# Reshaping a minibinder against cyanobacterial adenylate kinase

The target was adenylate kinase from Cyanophyceae, an enzyme that interconverts adenine nucleotides. The site was a mix of helices and loops, carrying both hydrophobic and charged side chains.

Target sequence: MVESILGQYEEFCVVRLVILGGPGAGKGTQASQLCSRLNIPCISTGEILFKAIAAQTELGRQAQPYAERGELVPDPIMIEFIREQLTQPYTQNGWLLDGYPRTSFQAEELDFLLESLQQTLDWAIWLNVSDAELMRRSLERSQAKPERGRPDDEPEFLRRRIQLFQERTTPILDYYNYGNRLLTLDGDRPPEEIQEEIWKTVNPNKNQA

Starting 68-residue minibinder: EEEEFQELYKEFEEIFQEFVEFIREEEENGGSDDDYERARDDFEDFWEFVQDEYEEYYREEEEEEEER

Modelled complex:
């Protein structure tokens, strides 16, 4: 009986999050710090996919021809990668997804998956960094590399990266905003200020007004 | 523009296998640090960019065919 009551409180304190941000937005830094504070796994969907490819798992083999050609992995394959993670013990007490969803359709697919697991997404965290600041940060990072930068570090490609990111992200933001689950942060600020604002919103005791 | 895209795509294919090996080595005996996490994040951004370019190019081709 006591264990049952404690189990209810643990489930009530569970947080399930998505983080969105463009190249140079500091998404990884914010996600890592937040996950440490909440004691939840930070699930990088790209890393999971590449690990599966390296290990040649069944899903890895299915995804590999698309991933190595730079194509989007088909949604049915991607949702299975997500399902595999979200049904494991280590994700029972919450999680943060980084790198998925990347389209509004995938955002709907995630909600559908969560509903089947009797779960809900609490927040989509949007690190809103201005295009000028993203460009500035990306150029500084590229110039700090002593040897070779990747092709995508050239100014022409950096502008293209930012443009494409903005175009594909807007529908996702609209989707989560419509559901009142979008947390928009001014990402031009110092990382510490951003982290504290995220924390004030997403921690389990945030509704103490 | 097409020539720059083809060069980007060729570089991506060459680097992709190196990145998969990088991940494999890290998982086997991970000495994860800030440099590792930054390199991983940088490549994931590159991969996402290439995917976005591919999707945009393919969509533009489909729209032009439908308009004809």
């Amino acid at each position: 009986m006591v264990e049952s009551i404690l189990g209810q409180y643990e489930e009530f304190c569970v947080v399930r999050l998505v983080i969105l941000g463009g190249p140079g937005a500091g998404k990884g830094t914010q996600a890592s710090q937040l996950c440490s504070r909440l004691n939840i796994p930070c699930i990088s969907t790209g890393e999971i996919l590449f690990k599966a490819i390296a290990a040649q798992t069944e899903l890895g083999r299915q995804a590999q021809p698309y991933a190595e050609r730079g194509e989007l992995v088909p949604d049915p394959i991607m949702i299975e990668f997500i399902r595999e993670q979200l049904t494991q013990p280590y994700t029972q007490n919450g999680w943060l997804l980084d790198g998925y969803p990347r389209t509004s359709f995938q955002a709907e697919e995630l909600d559908f998956l969560l509903e089947s697991l009797q779960q809900t997404l609490d927040w989509a965290i949007w690190l809103n960094v201005s295009d000028a600041e993203l460009m500035r940060r990306s150029l500084e990072r590229s110039q700090a590399k002593p040897e070779r930068g990747r092709p995508d570090d050239e100014p022409e490609f950096l502008r293209r990266r930012i443009q494409l990111f903005q175009e594909r992200t807007t529908p996702i933001l609209d989707y989560y905003n419509y559901g009142n689950r979008l947390l928009t942060l001014d990402g031009d600020r110092p990382p510490e200020e951003i982290q504290e604002e995220i924390w004030k919103t997403v921690n389990p005791n945030k509704n103490q007004a | 523009e097409e020539e720059e895209f083809q060069e980007l795509y060729k570089e991506f294919e060459e680097i992709f296998q190196e990145f998969v090996e990088f991940i494999r080595e890290e998982e086997e005996n991970g000495g994860s640090d800030d440099d590792y996490e930054r390199a991983r994040d940088d490549f994931e951004d590159f991969w996402e960019f290439v995917q976005d370019e591919y999707e945009e190019y393919y969509r533009e081709e489909e729209e032009e065919e439908e308009e004809r």

All structures and binding changes here were computed, and none was measured. Each round applied replacements to the working design, meaning the best one so far.

## Round 1: F46Y+Y54T

The model said F46Y+Y54T strengthened the interface, so both were carried forward. Binder Tyr54 had hydrogen-bonded to target Glu71. The shorter threonine bonded to the target's Gly70 backbone, while binder Tyr58 took over the Glu71 bond. Binder Tyr46 lay against target Arg150 and Asp152, as phenylalanine had. The extra bonding may explain the gain, though neither replacement was isolated.

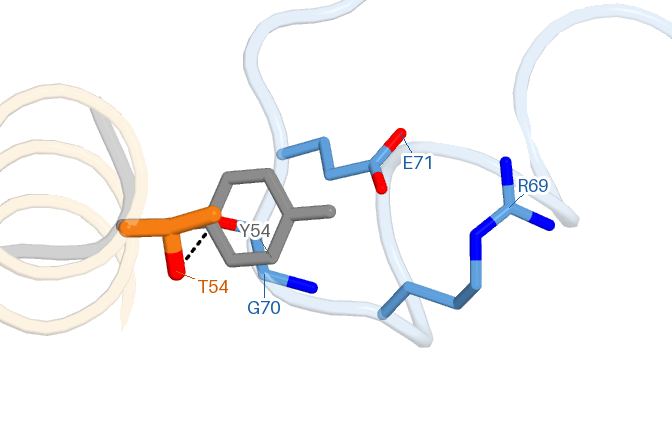
Y54T near target Arg69, Gly70 and Glu71, with the old side chain gray, the new one orange and target residues blue. In every panel, a dashed line is a polar contact in that particular model; only those that persist from model to model count as bonds in the text.

## Round 2: W47I+E48W

Introduced into the working design, W47I+E48W produced a large loss in predicted binding and was discarded. Binder Trp47 had covered target Leu49 and Phe50, while binder Glu48 had contacted target Arg102 and paired with Arg168. The variant could not be placed reliably, leaving no new contacts to interpret. Shrinking a hydrophobic anchor and putting a bulky ring beside two arginines were both plausible causes.

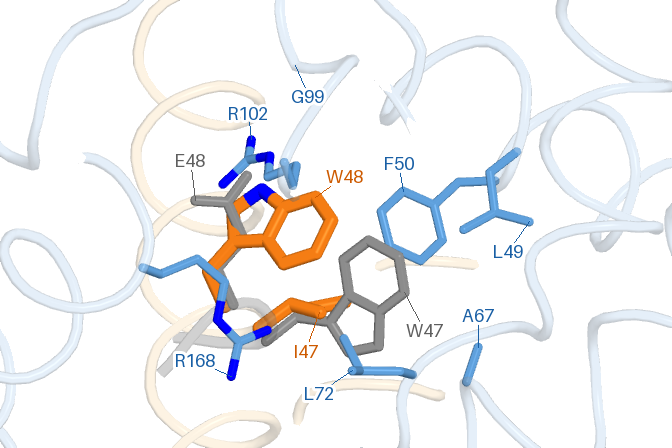
W47I+E48W with target Leu49, Phe50, Arg102 and Arg168.

## Round 3: Q17F+E55L+Y58F

The computed consequence of Q17F+E55L+Y58F was weakened binding, and the set was dropped. Binder Phe17 touched target Glu68 without glutamine's hydrogen bond, and binder Phe58 lost tyrosine's hold on target Glu71. Binder position 55 stayed against target Leu72. The two target carboxylates probably preferred partners able to donate hydrogen bonds.

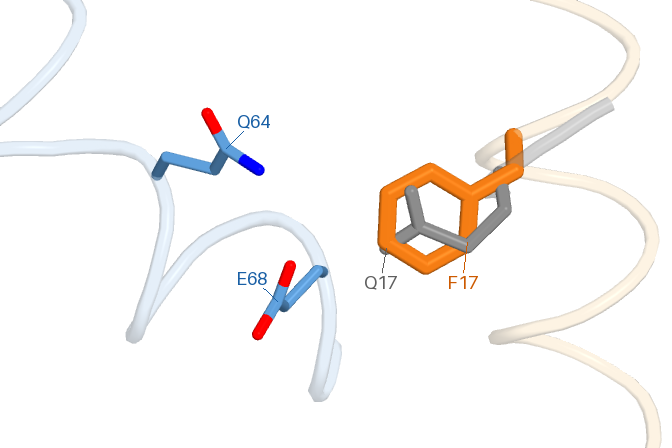
Q17F beside target Gln64 and Glu68.

## Round 4: E13H+R40S+F43W

E13H+R40S+F43W left a weaker predicted binder, which was not kept. Binder Ser40 could not replace arginine's salt bridge to target Glu47. Binder Trp43 gave up phenylalanine's contact with target Phe50 and only grazed Arg150, suggesting that the larger ring fitted poorly. Binder position 13 remained marginal.

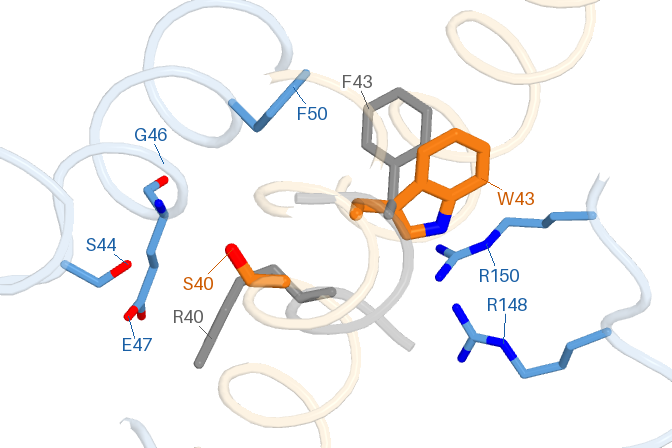
R40S+F43W around target Glu47, Phe50 and Arg150.

## Round 5: E11Y+E27K+E48M

For the E11Y+E27K+E48M variant, predicted affinity fell, so the working design stood. Binder Tyr11 gained packing against target Arg150 and Pro151. However, salt bridges from binder Glu27 to target Lys51 and from binder Glu48 to target Arg168 disappeared. Losing those charge pairs may have outweighed the added aromatic contact.

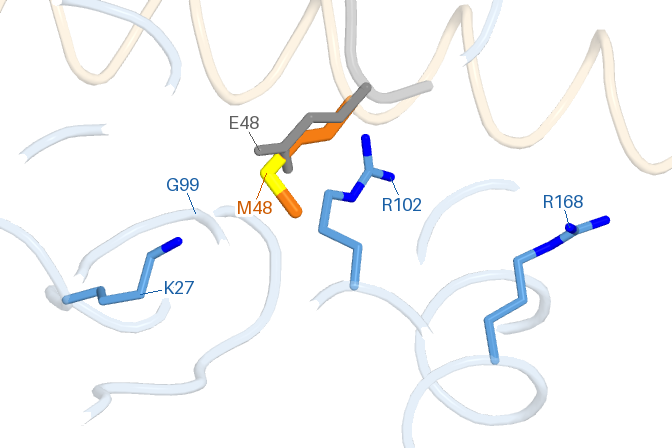
E48M among target Lys27, Arg102 and Arg168.

## Round 6: I23V+R24T

According to the model, I23V+R24T weakened the interface, and both were set aside. Binder Ile23 had reached target Phe50 and Lys51, whereas valine reached only Lys51. Binder Thr24 lost arginine's hydrogen bond to the target's Ala54 backbone. Both new side chains seemed too short for the gap.

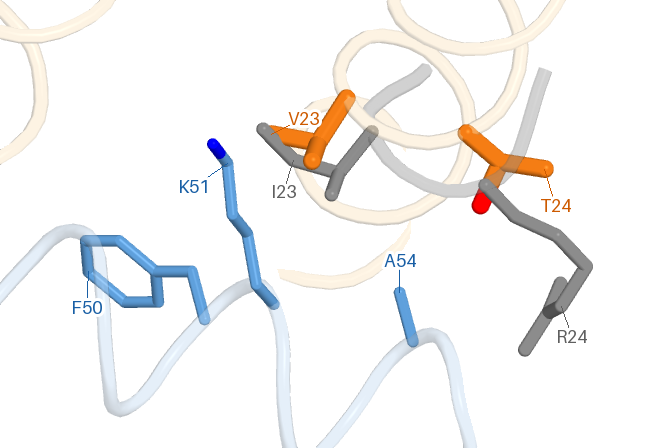
I23V+R24T facing target Phe50, Lys51 and Ala54.

## Round 7: E13S+Q17H+F43M

Adding E13S+Q17H+F43M produced a gain in predicted binding, and all three joined the working design. Binder His17 kept glutamine's hydrogen bond to target Glu68 and added packing, where phenylalanine had offered packing alone. Flexible Met43 on the binder preserved contact with target Phe50, while binder Ser13 only brushed Glu68. Histidine's polar ring was a plausible contributor, but the gain belonged to the set.

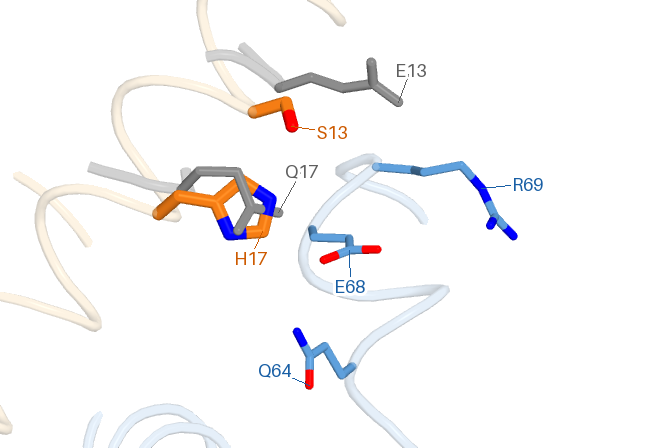
E13S+Q17H near target Gln64, Glu68 and Arg69.

## Round 8: F19Y+D42E+D52N

The predicted result of F19Y+D42E+D52N was weaker binding, so nothing was retained. Binder Asp52 had formed salt bridges with target Arg102 and Arg168, which neutral asparagine exchanged for a hydrogen bond to Arg168. Binder position 42 switched its salt bridge from target Lys145 to Arg148 and lost its backbone bond to Arg150. Binder position 19 still met target Phe50. Removing a charge between two arginines was a likely cost.

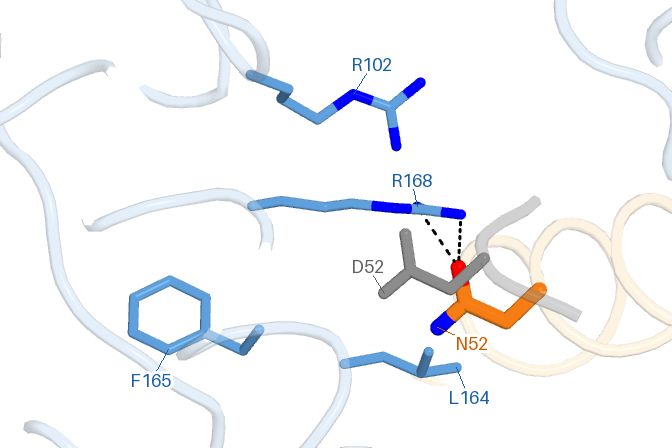
D52N with target Arg102, Leu164 and Arg168.

## Round 9: R40K+V50S+Q51V

R40K+V50S+Q51V left the binder weaker in the model and was rejected. Binder Lys40, although still positive, lost the salt bridge to target Glu47, and binder Ser50 scarcely reached target Gly70, where valine had rested. Binder Val51 traded glutamine's hydrogen bonds to the target's Glu71 backbone and Arg102 for a backbone bond with Gly70. Any of these could have contributed.

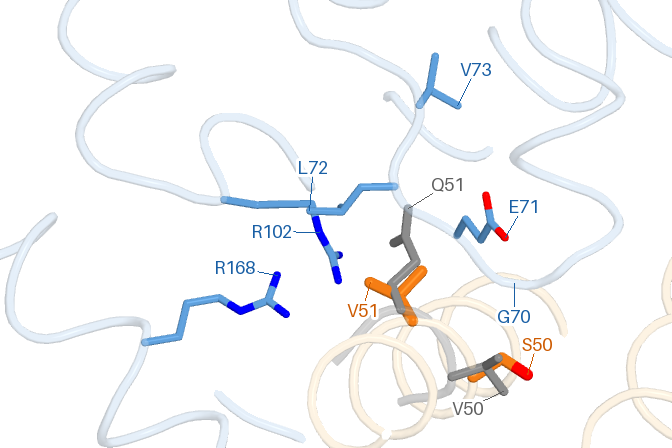
V50S+Q51V along target Gly70, Glu71, Leu72 and Arg102.

## Round 10: I23L+W47Y

With I23L+W47Y, predicted affinity stayed about level, and the working design was unchanged. Binder Leu23 met the same target residues as isoleucine: Phe50, Lys51 and Ala54. Binder Tyr47 retained tryptophan's contacts with target Leu49 and Phe50 and bonded to the Glu71 backbone. Binder Gln51 lost its own bond to that backbone, perhaps making it an even trade.

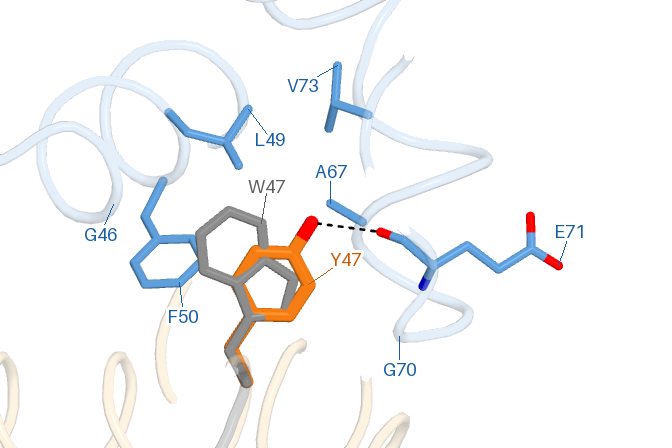
W47Y near target Leu49, Phe50, Ala67 and Glu71.

## Round 11: E44I+Q51V

The model said E44I+Q51V left the interface about as strong, and the pair was not adopted. Binder Ile44 lost glutamate's hydrogen bonds to target Ser44 and the Glu47 backbone but lay against Gly46, Glu47 and Phe50. Binder Val51 also gave up hydrogen bonds, settling along target Gly70 to Leu72. Nonpolar contact may have compensated, along with a restored salt bridge from binder Glu27 to target Lys51.

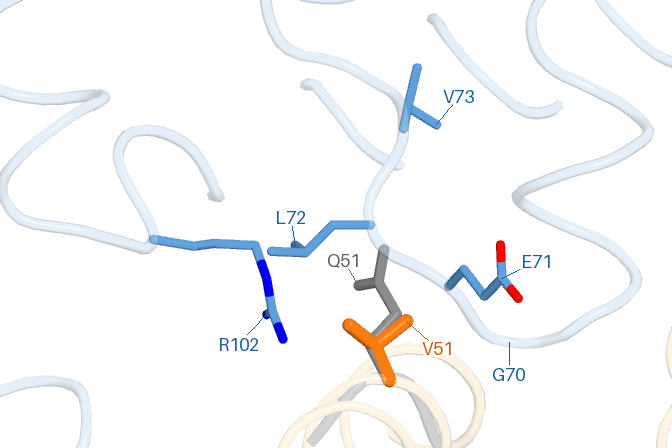
Q51V beside target Gly70, Glu71 and Leu72.

## Round 12: Y9V+E11R+Q51V

Put into the working design, Y9V+E11R+Q51V produced a gain in modelled binding and was carried forward. Binder Val9 kept tyrosine's contact with target Arg69, while binder Arg11 lost glutamate's with target Pro151. Binder Val51 sat against target Gly70, Leu72 and Arg102 without glutamine's hydrogen bonds, and binder Ser13 gained a bond to the target's Glu68 backbone. These contacts did not clearly explain the gain. Q51V had now appeared in losing, level and winning sets, so it could not take the credit.

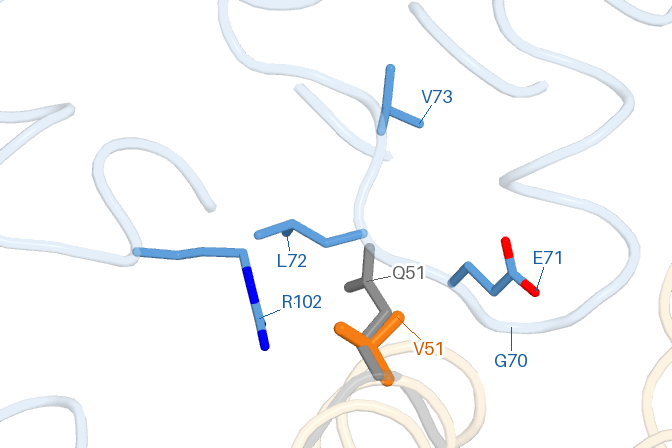
Q51V with target Gly70, Leu72 and Arg102.

## Round 13: F16I+R40Y+Y46F

The consequence of F16I+R40Y+Y46F was much weaker predicted binding, and the set was discarded. Binder Phe16 had spanned target Phe50, Ile53, Ala67 and Glu68, but isoleucine reached only Phe50. Binder Tyr40 touched target Glu47 and Lys51 without arginine's salt bridge, while binder position 46 stayed on target Arg150. Losing the broad ring and the charge pair probably mattered most.

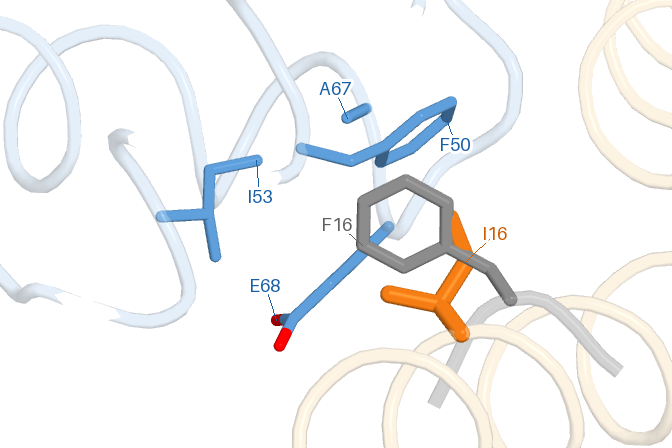
F16I facing target Phe50, Ile53, Ala67 and Glu68.

## Round 14: F12D+R40I+E48Q

F12D+R40I+E48Q left a far weaker predicted binder, which was dropped. Binder Phe12 had lain across target Glu68, Arg69 and Gly70, whereas the small, charged aspartate made no lasting contact. Binder Ile40 forfeited the salt bridge to target Glu47. Binder Glu48 was by now only loosely engaged, and glutamine there gained a hydrogen bond to target Arg102, making the other two replacements likelier causes.

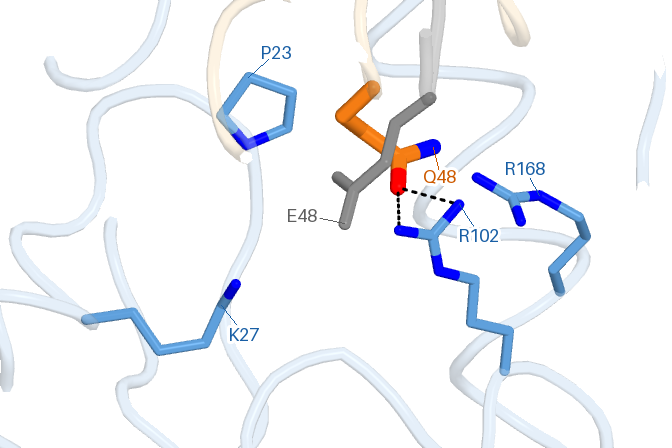
E48Q near target Lys27, Arg102 and Arg168.

## Round 15: S32P+W47Y

For the S32P+W47Y variant, expected affinity stayed roughly level, so neither was kept. Binder position 32 lay in a loop, with no stable target contact before or after. Binder Tyr47 again held target Leu49 and Phe50 and bonded to the Glu71 backbone, supporting tyrosine as a substitute for tryptophan.

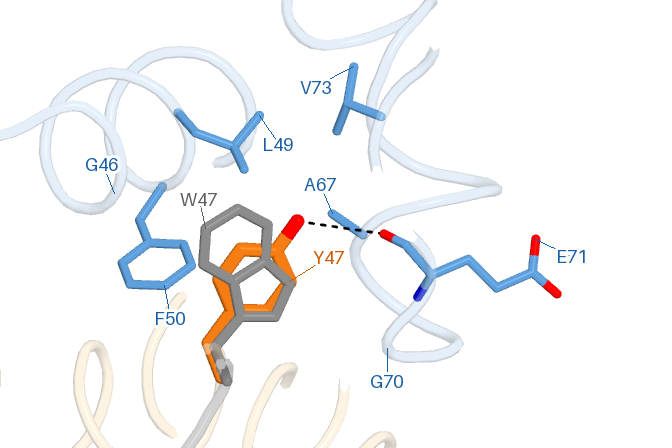
W47Y with target Leu49, Phe50, Ala67 and Glu71.

## The final design

The best design came from round 12 and carried Y9V+E11R+E13S+Q17H+F43M+F46Y+Q51V+Y54T. Its predicted binding was far better than the starting design's, and its interface was modelled with confidence.

Final sequence: EEEEFQELVKRFSEIFHEFVEFIREEEENGGSDDDYERARDDMEDYWEFVVDETEEYYREEEEEEEER

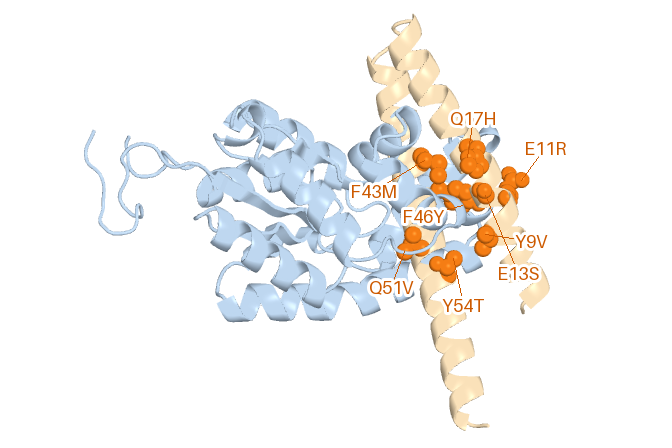
The final complex, with the target pale blue, the binder pale orange and side chains that differ from the start as orange spheres.

## What this target wants from a binder

The predictions favored a hydrophobic cluster around target Phe50, built from binder Phe16, Phe19, Ile23, Met43 and Trp47, with binder Phe12 covering target Glu68 to Gly70. Leucine at binder position 23 and tyrosine at 47 were tolerated, and valine at 51 depended on its companions.

Around that cluster, they favored matched charges: binder Arg40 opposite target Glu47, and binder Asp52 between target Arg102 and Arg168. Hydrogen-bond donors suited binder positions 17, 24, 54 and 58, facing target Glu68, the Ala54 backbone, the Gly70 backbone and Glu71, respectively.

Because replacements came in groups, these preferences remained inferences. On the binder, the predictions argued against removing the rings at 12, 16 or 47, placing tryptophan at 43, shortening 23 and 24 together, or neutralizing Asp52. Every set that replaced binder Arg40 or Glu48 also lost predicted binding, even when lysine preserved the charge at 40.